Client: The target is a DUF1488 domain-containing protein from Bradyrhizobium: MALEQACFTSFEYDRMIVRFSMRDGAKVIPCAISTSAMDELEGAGRAASSEREAQFMRLRARVEARAAVKYMAGEFEGVPAGIILRSIDFRKPK

The starting minibinder is: NEESLDGVERDLDVLLEVVRKARAQGPRYKPSVAEYKDLDKRHDRVIRVLARELGISERDLVDLAAATIGEEESSFEALRRLYREIRGLNQ

Backbone model:
Amino acid sequence: MALEQACFTSFEYDRMIVRFSMRDGAKVIPCAISTSAMDELEGAGRAASSEREAQFMRLRARVEARAAVKYMAGEFEGVPAGIILRSIDFRKPK
Amino acid sequence: NEESLDGVERDLDVLLEVVRKARAQGPRYKPSVAEYKDLDKRHDRVIRVLARELGISERDLVDLAAATIGEEESSFEALRRLYREIRGLNQ
Repeated sequence: MALEQACFTSFEYDRMIVRFSMRDGAKVIPCAISTSAMDELEGAGRAASSEREAQFMRLRARVEARAAVKYMAGEFEGVPAGIILRSIDFRKPK
Repeated sequence: NEESLDGVERDLDVLLEVVRKARAQGPRYKPSVAEYKDLDKRHDRVIRVLARELGISERDLVDLAAATIGEEESSFEALRRLYREIRGLNQ
């Protein structure tokens, strides 16, 4: 596999994201997923902020699979360059 | 009442205090479960009212306001800017 699981980093309430990391060999790839993307993926209403880490852990395999797809496609953004997942990344195409 | 633009202003004032604390205290700032419940209620109202005023879904508004890696503006500061645009304060 080109991209492997690494660490949960943080839930950043004031930024409405969960940060995590993945690895490509020795290279650490910074990643984030928006709270709305996690809610979209899970299909429920907005999760309580106190439960966002647990929510991420429930979704982790699916979140990381999607991050790996963006990584392989070279879809980087942010500084430092990383993978950011939003609701659109989990919506089904028409 | 609380579902009005005046109510949104008050909710944003509380949410922006969170930004100030997060910046001042860094990783040590962690709201309690009870604090999160109050903050979530206020945030939910802000998103609901502003999404309605802007004519977009609540999830799309959250994504629009979500800060990217390395971005200095917080989500709550972005929501305050959108609020001001709706009120005509930035024209």

Consultant: All the complexes here are modelled, so the structures and binding outcomes are predictions, not measurements.

Client: What does Arg59Asp do? In the binder's third helix, Arg59 forms a salt bridge with target Glu40, packs against Ser36 and Asp39, and hydrogen-bonds to the target backbone.

Consultant: Predicted affinity falls, so the starting design remains our template, the best design so far. Asp59 loses those contacts and sits near target Glu40, while binder Asp63 loses its hydrogen bond to Ser36. This acidic patch probably suits a long, positive side chain and repels a negative one.

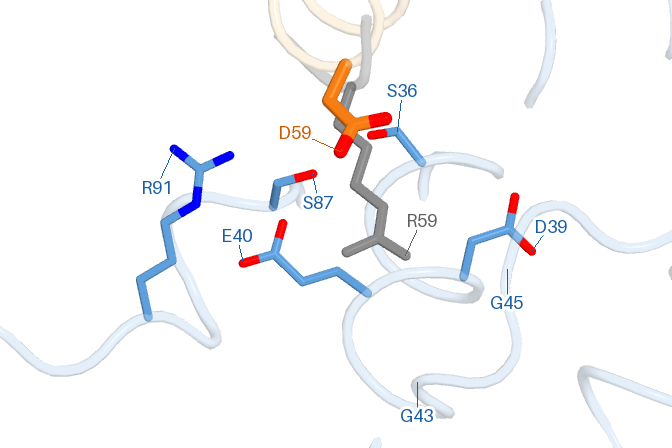
Arg59Asp near target Ser36, Asp39 and Glu40, with the old side chain gray, the new one orange and target residues blue. Only one of the repeated predictions is pictured each time, with dashes for its possible hydrogen bonds; some don't hold up in repeat predictions, and the text doesn't count them.

Client: What about Glu73Lys? This binder loop residue only grazes target Arg15.

Consultant: The calculation is indifferent, and the template stays. Lys73 also just brushes Arg15, probably too loosely for the charge reversal to matter. Packing appears elsewhere against target Asp14 and Met16, without evident benefit.

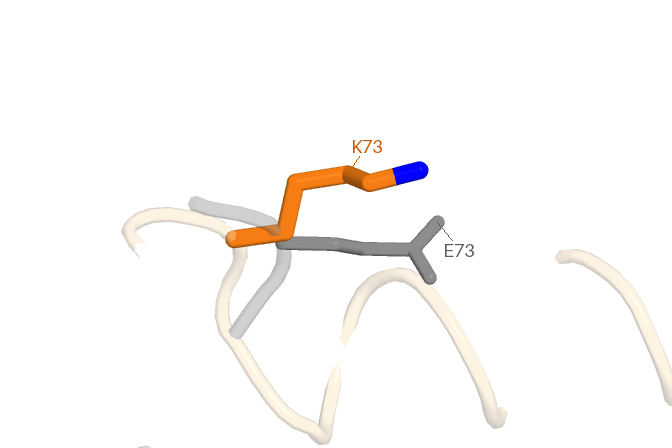
Glu73Lys, with no target residue close enough to be drawn.

Client: And Asp60Leu? Asp60, in the binder's third helix, makes a salt bridge with target Arg91.

Consultant: Predicted affinity is about the same, so the mutation is not kept. Leu60 has no lasting target contact. The binder shifts, and its Arg59 gives up contacts with target Ser36 and Asp39 and meets Arg91. The original salt bridge appears dispensable.

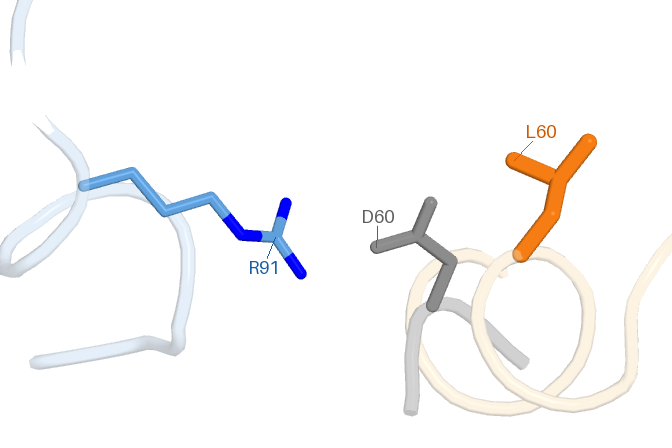
Asp60Leu beside target Arg91.

Client: Glu58 in that helix pairs with target Arg46. How does Glu58Ser fare?

Consultant: It is neither favored nor disfavored, and the template stands. Ser58 loses the salt bridge, while binder His43 now packs against Arg46. Binder Asp44 also pairs with that arginine in the template, which may make Glu58 redundant.

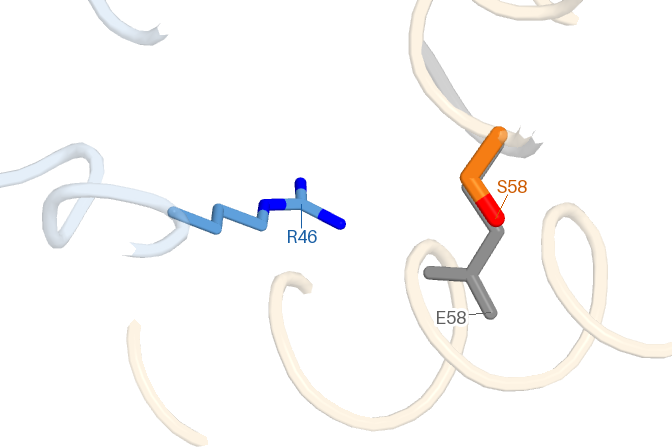
Glu58Ser beside target Arg46.

Client: What happens with Asp40Glu? From the binder's second helix, Asp40 rests against target Ser49 and hydrogen-bonds to both its side chain and its backbone.

Consultant: The calculation strongly disfavors it, and we keep Asp40. No reliable binding arrangement emerges, so the new contacts cannot be described. Since the charge is unchanged, the likely problem is length: an extra methylene could carry the carboxylate out of register with Ser49.

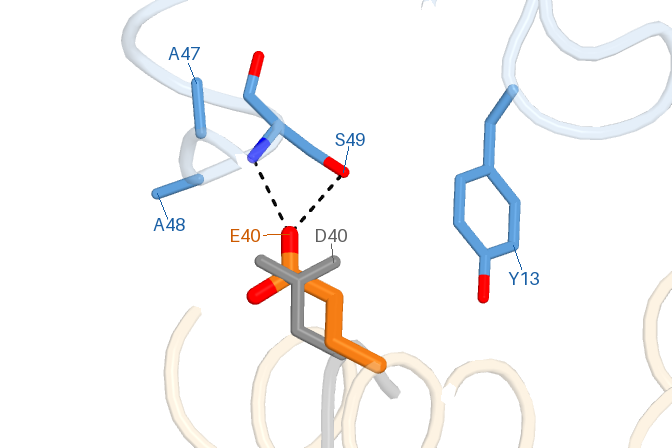
Asp40Glu near target Tyr13, Ala48 and Ser49.

Client: How about the same exchange in the third helix, Asp63Glu? Binder Asp63 hydrogen-bonds to target Ser34, Ser36 and Ser87 and packs against Arg86.

Consultant: Predicted affinity hardly moves, and the template is unchanged. Glu63 still bonds to Ser36 and Ser87, but loses Ser34 and approaches the target's negative Glu40. The binder shifts, and its Arg59 loses contacts with Ser36 and Asp39. This design seems to accommodate the longer side chain by rearranging.

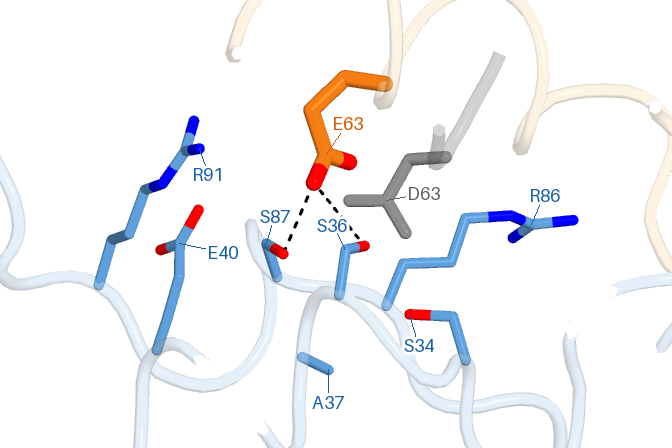
Asp63Glu among target Ser34, Ser36, Glu40, Arg86 and Ser87.

Client: What does Asp38Thr do? Asp38 lies in the binder's second helix and has no consistent contact with the target.

Consultant: Predicted affinity rises, and this variant becomes the template. Thr38 has no consistent target contact either, so the interface does not explain the gain. An indirect effect of removing a negative charge is possible, but speculative.

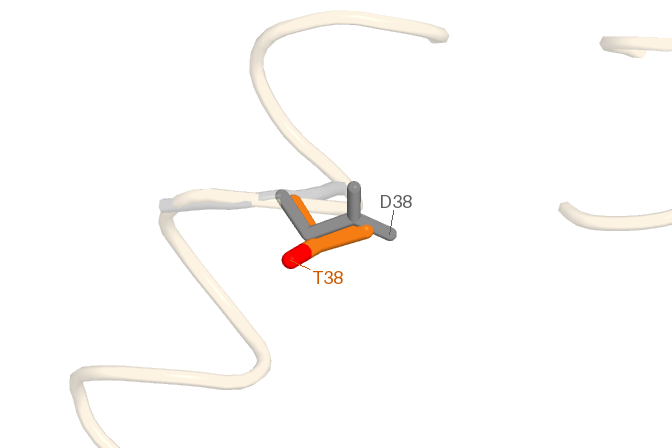
Asp38Thr, with no target residue near enough to show.

Client: On that template, what about Glu73Leu, replacing the loop glutamate that skims target Arg15?

Consultant: The prediction is essentially level, so Glu73 stays. Leu73 skims Arg15 too. Binder Val19 and Arg23 gain contacts with target Asp14, though Arg23 also nears the like-charged Arg15. With negative, positive and nonpolar residues all tolerated, side-chain chemistry seems unimportant at position 73.

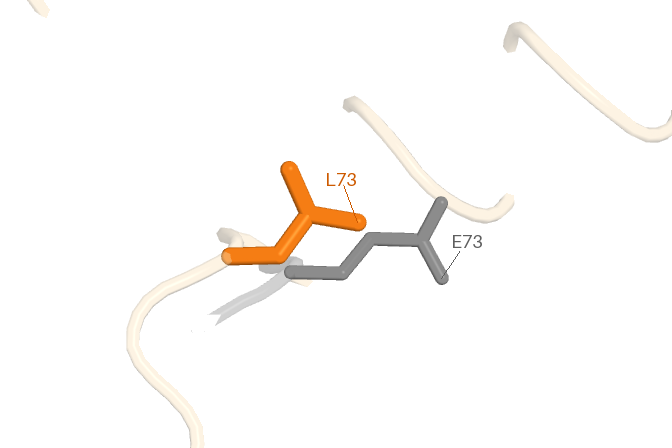
Glu73Leu, with no target residue within drawing range.

Client: And Tyr36Asn? In the binder's second helix, Tyr36 packs against target Phe11, Tyr13, Ser49 and Ser50.

Consultant: It is disfavored by the calculation, and Tyr36 stays. Asn36 makes only a glancing contact with Ser49, and binder Val33 loses its packing against Ser50. A small polar amide probably cannot cover the aromatic surface that the tyrosine ring does.

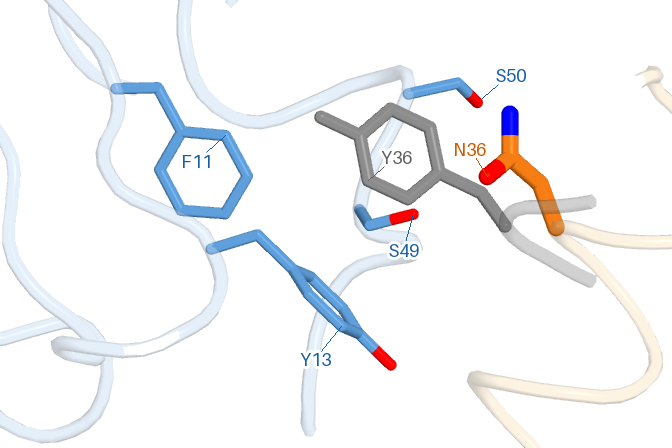
Tyr36Asn with target Phe11, Tyr13, Ser49 and Ser50.

Client: What about Ser75Ala, in the binder's fourth helix? Ser75 shares a main-chain hydrogen bond with target Asp14, bonds to the backbone of Arg15, and packs against Arg15 and Met16.

Consultant: Predicted affinity holds steady, and the template carries on. Ala75 keeps the main-chain bond and the packing, losing only the bond to Arg15. The hydroxyl therefore seems to add little.

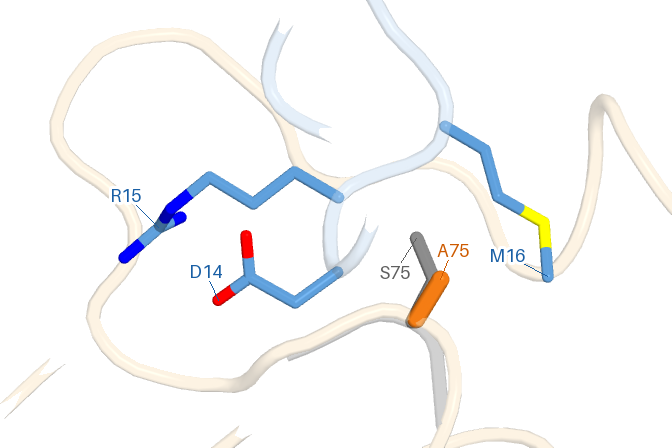
Ser75Ala beside target Asp14, Arg15 and Met16.

Client: How does His43Ile fare? His43, in the binder's second helix, lies against target Met16.

Consultant: The calculation favors it, so the template now carries Asp38Thr/His43Ile. Ile43 only lightly touches target Tyr13 and Met16, and binder Leu39 loses a backbone hydrogen bond to Tyr13. Binder Val19 and Arg23 gain contacts with Asp14, but those also appear with Glu73Leu, to no advantage. A nonpolar side chain may suit these hydrophobic neighbors better, though the contacts leave the gain largely unexplained.

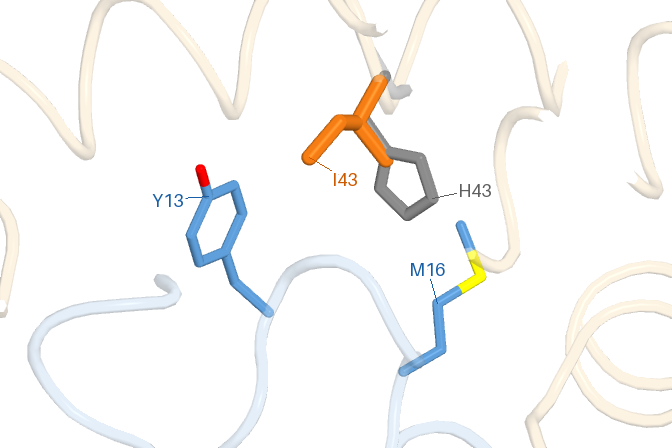
His43Ile near target Tyr13 and Met16.

Client: What does Asp63Glu do on this template? Binder Asp63 still bonds to target Ser34, Ser36 and Ser87, and packs against Arg86 and Ser87.

Consultant: Here predicted affinity falls sharply, so Asp63 is retained. Glu63 keeps the serine hydrogen bonds but no longer packs against Arg86. Binder Arg59 loses its contacts with target Asp39, and binder Pro31 leaves Tyr13. These changes do not clearly account for so large a drop. Since the same mutation is neutral in the starting design, tolerance for extra length apparently depends on the rest of the binder.

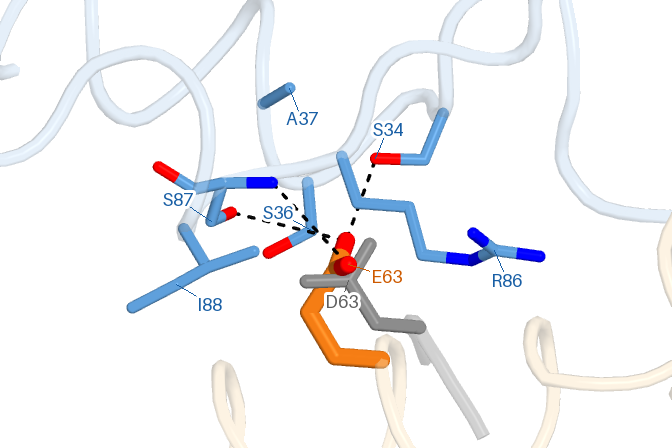
Asp63Glu among target Ser34, Ser36, Arg86 and Ser87.

Client: And Asp40Gln, replacing the binder aspartate that bonds to target Ser49's side chain and backbone?

Consultant: It is heavily disfavored, and the template stays. Gln40 bonds to the Ser49 side chain but loses the backbone bond and the packing. Binder Val33 also leaves target Ser50, and binder Arg59 loses its salt bridge with target Glu40. Glutamine and glutamate are both longer than aspartate, suggesting that this site needs the short reach.

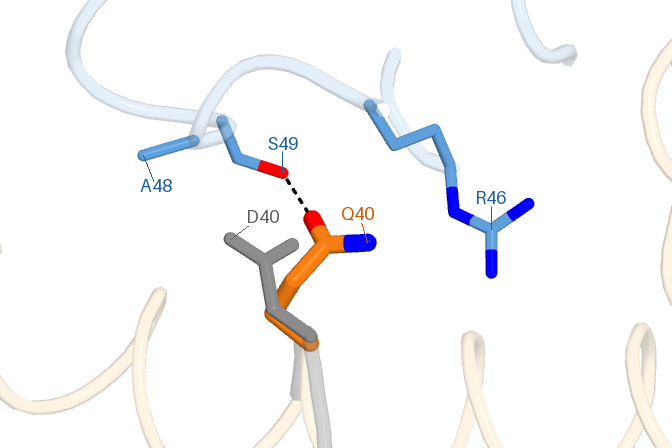
Asp40Gln near target Arg46, Ala48 and Ser49.

Client: What happens with Val62Glu? Val62, in the binder's third helix, nestles against target Met16 and Ser36.

Consultant: Predicted affinity drops, and we keep valine. Glu62 retains that packing and gains a salt bridge with target Arg46, but lies near the negative Asp39. Binder Arg59 also loses its backbone bond to Ser36. Repulsion and the cost of partly burying a charge probably outweigh the new pairing.

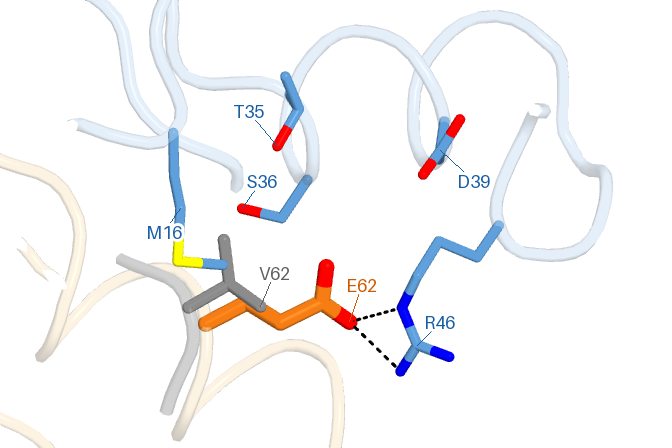
Val62Glu among target Met16, Ser36, Asp39 and Arg46.

Client: What about Ala67Asp? In the binder's loop, Ala67 packs against target Arg15, and their backbones share a hydrogen bond.

Consultant: The calculation disfavors it by a wide margin, so Ala67 stays. Asp67 forms a salt bridge with target Arg86 but loses both contacts with Arg15. Binder Arg23 and Pro31 also lose their contacts with Asp14 and Tyr13, respectively. A larger, charged side chain seems incompatible with the loop's close fit against Arg15.

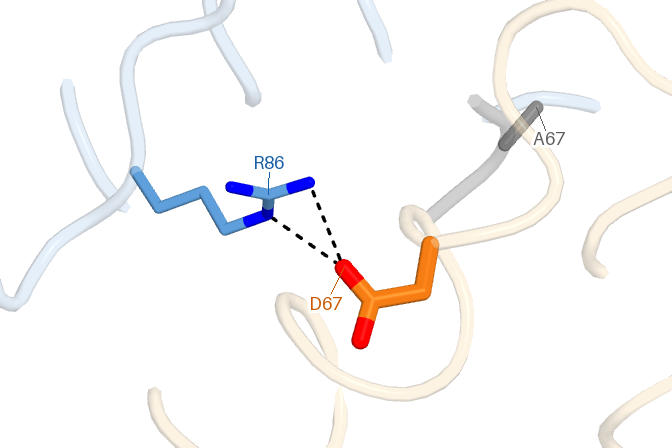
Ala67Asp near target Arg86, with the old binder laid onto the new pose.

Client: And Ala67Glu, replacing that same alanine against target Arg15?

Consultant: Predicted affinity falls steeply, leaving the template as it is. Glu67 loses the Arg15 contacts and scarcely reaches target Arg86. Binder Thr68 bonds to Arg15 instead, while binder Val19 and Arg23 leave Asp14. Both acids apparently disturb the loop, though these variants cannot separate size from charge.

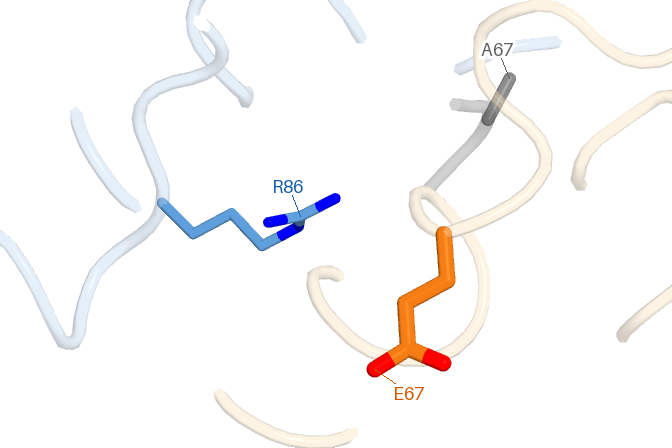
Ala67Glu near target Arg86, with the old binder superimposed on the new pose.

Client: What does Arg23Ile do? In the binder's first helix, Arg23 forms a salt bridge with target Asp14 and sits near Arg15.

Consultant: The calculation sees no real difference, and Arg23 stays. Ile23 makes no persistent target contact. Losing an attraction and a repulsion together may roughly cancel out.

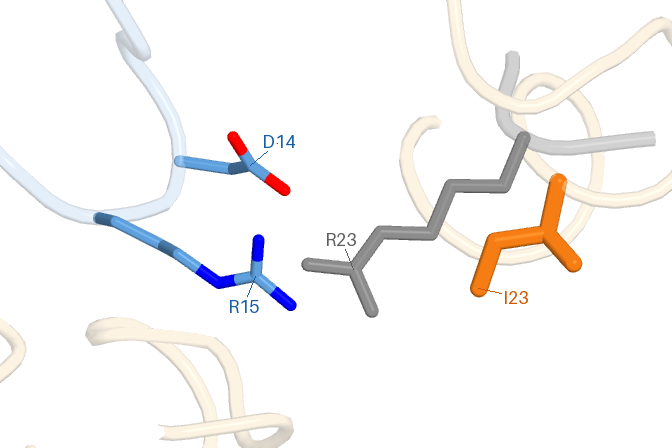
Arg23Ile near target Asp14 and Arg15.

Client: Which design is best overall?

Consultant: The Asp38Thr/His43Ile variant, whose modelled interface is confident and whose predicted affinity is far above that of the starting design: NEESLDGVERDLDVLLEVVRKARAQGPRYKPSVAEYKTLDKRIDRVIRVLARELGISERDLVDLAAATIGEEESSFEALRRLYREIRGLNQ

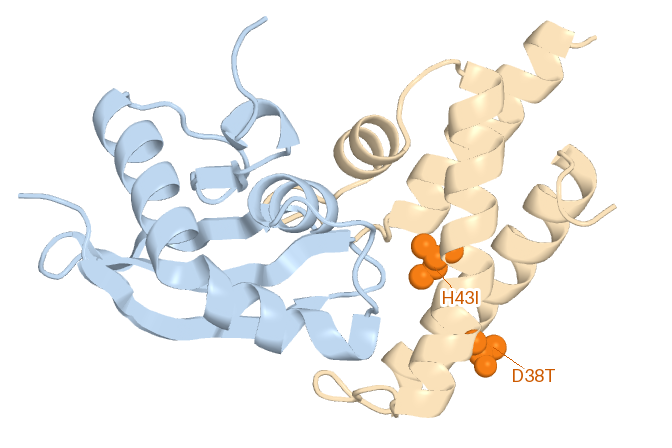
The final complex, with the target pale blue, the binder pale orange and the side chains that differ from the start as orange spheres.

Client: So what does this target want from a binder?

Consultant: The predictions favor an aromatic ring at binder position 36 against target Phe11 and Tyr13, and a short aspartate at 40 for Ser49. They favor arginine at 59 by the acidic Asp39 and Glu40, nonpolar valine at 62 against Met16, aspartate at 63 among the serines, and a small alanine at 67 against Arg15. Binder Ile69 and Phe76 also pack extensively, but remain untested.

Threonine at 38 and isoleucine at 43 raise predicted affinity for less obvious reasons, while positions 23, 58, 60, 73 and 75 tolerate the individual mutations tried. The calculation argues against lengthening Asp40, lengthening Asp63 in the best design, shrinking Tyr36, or placing acids at 59, 62 or 67, even when they offer a new salt bridge.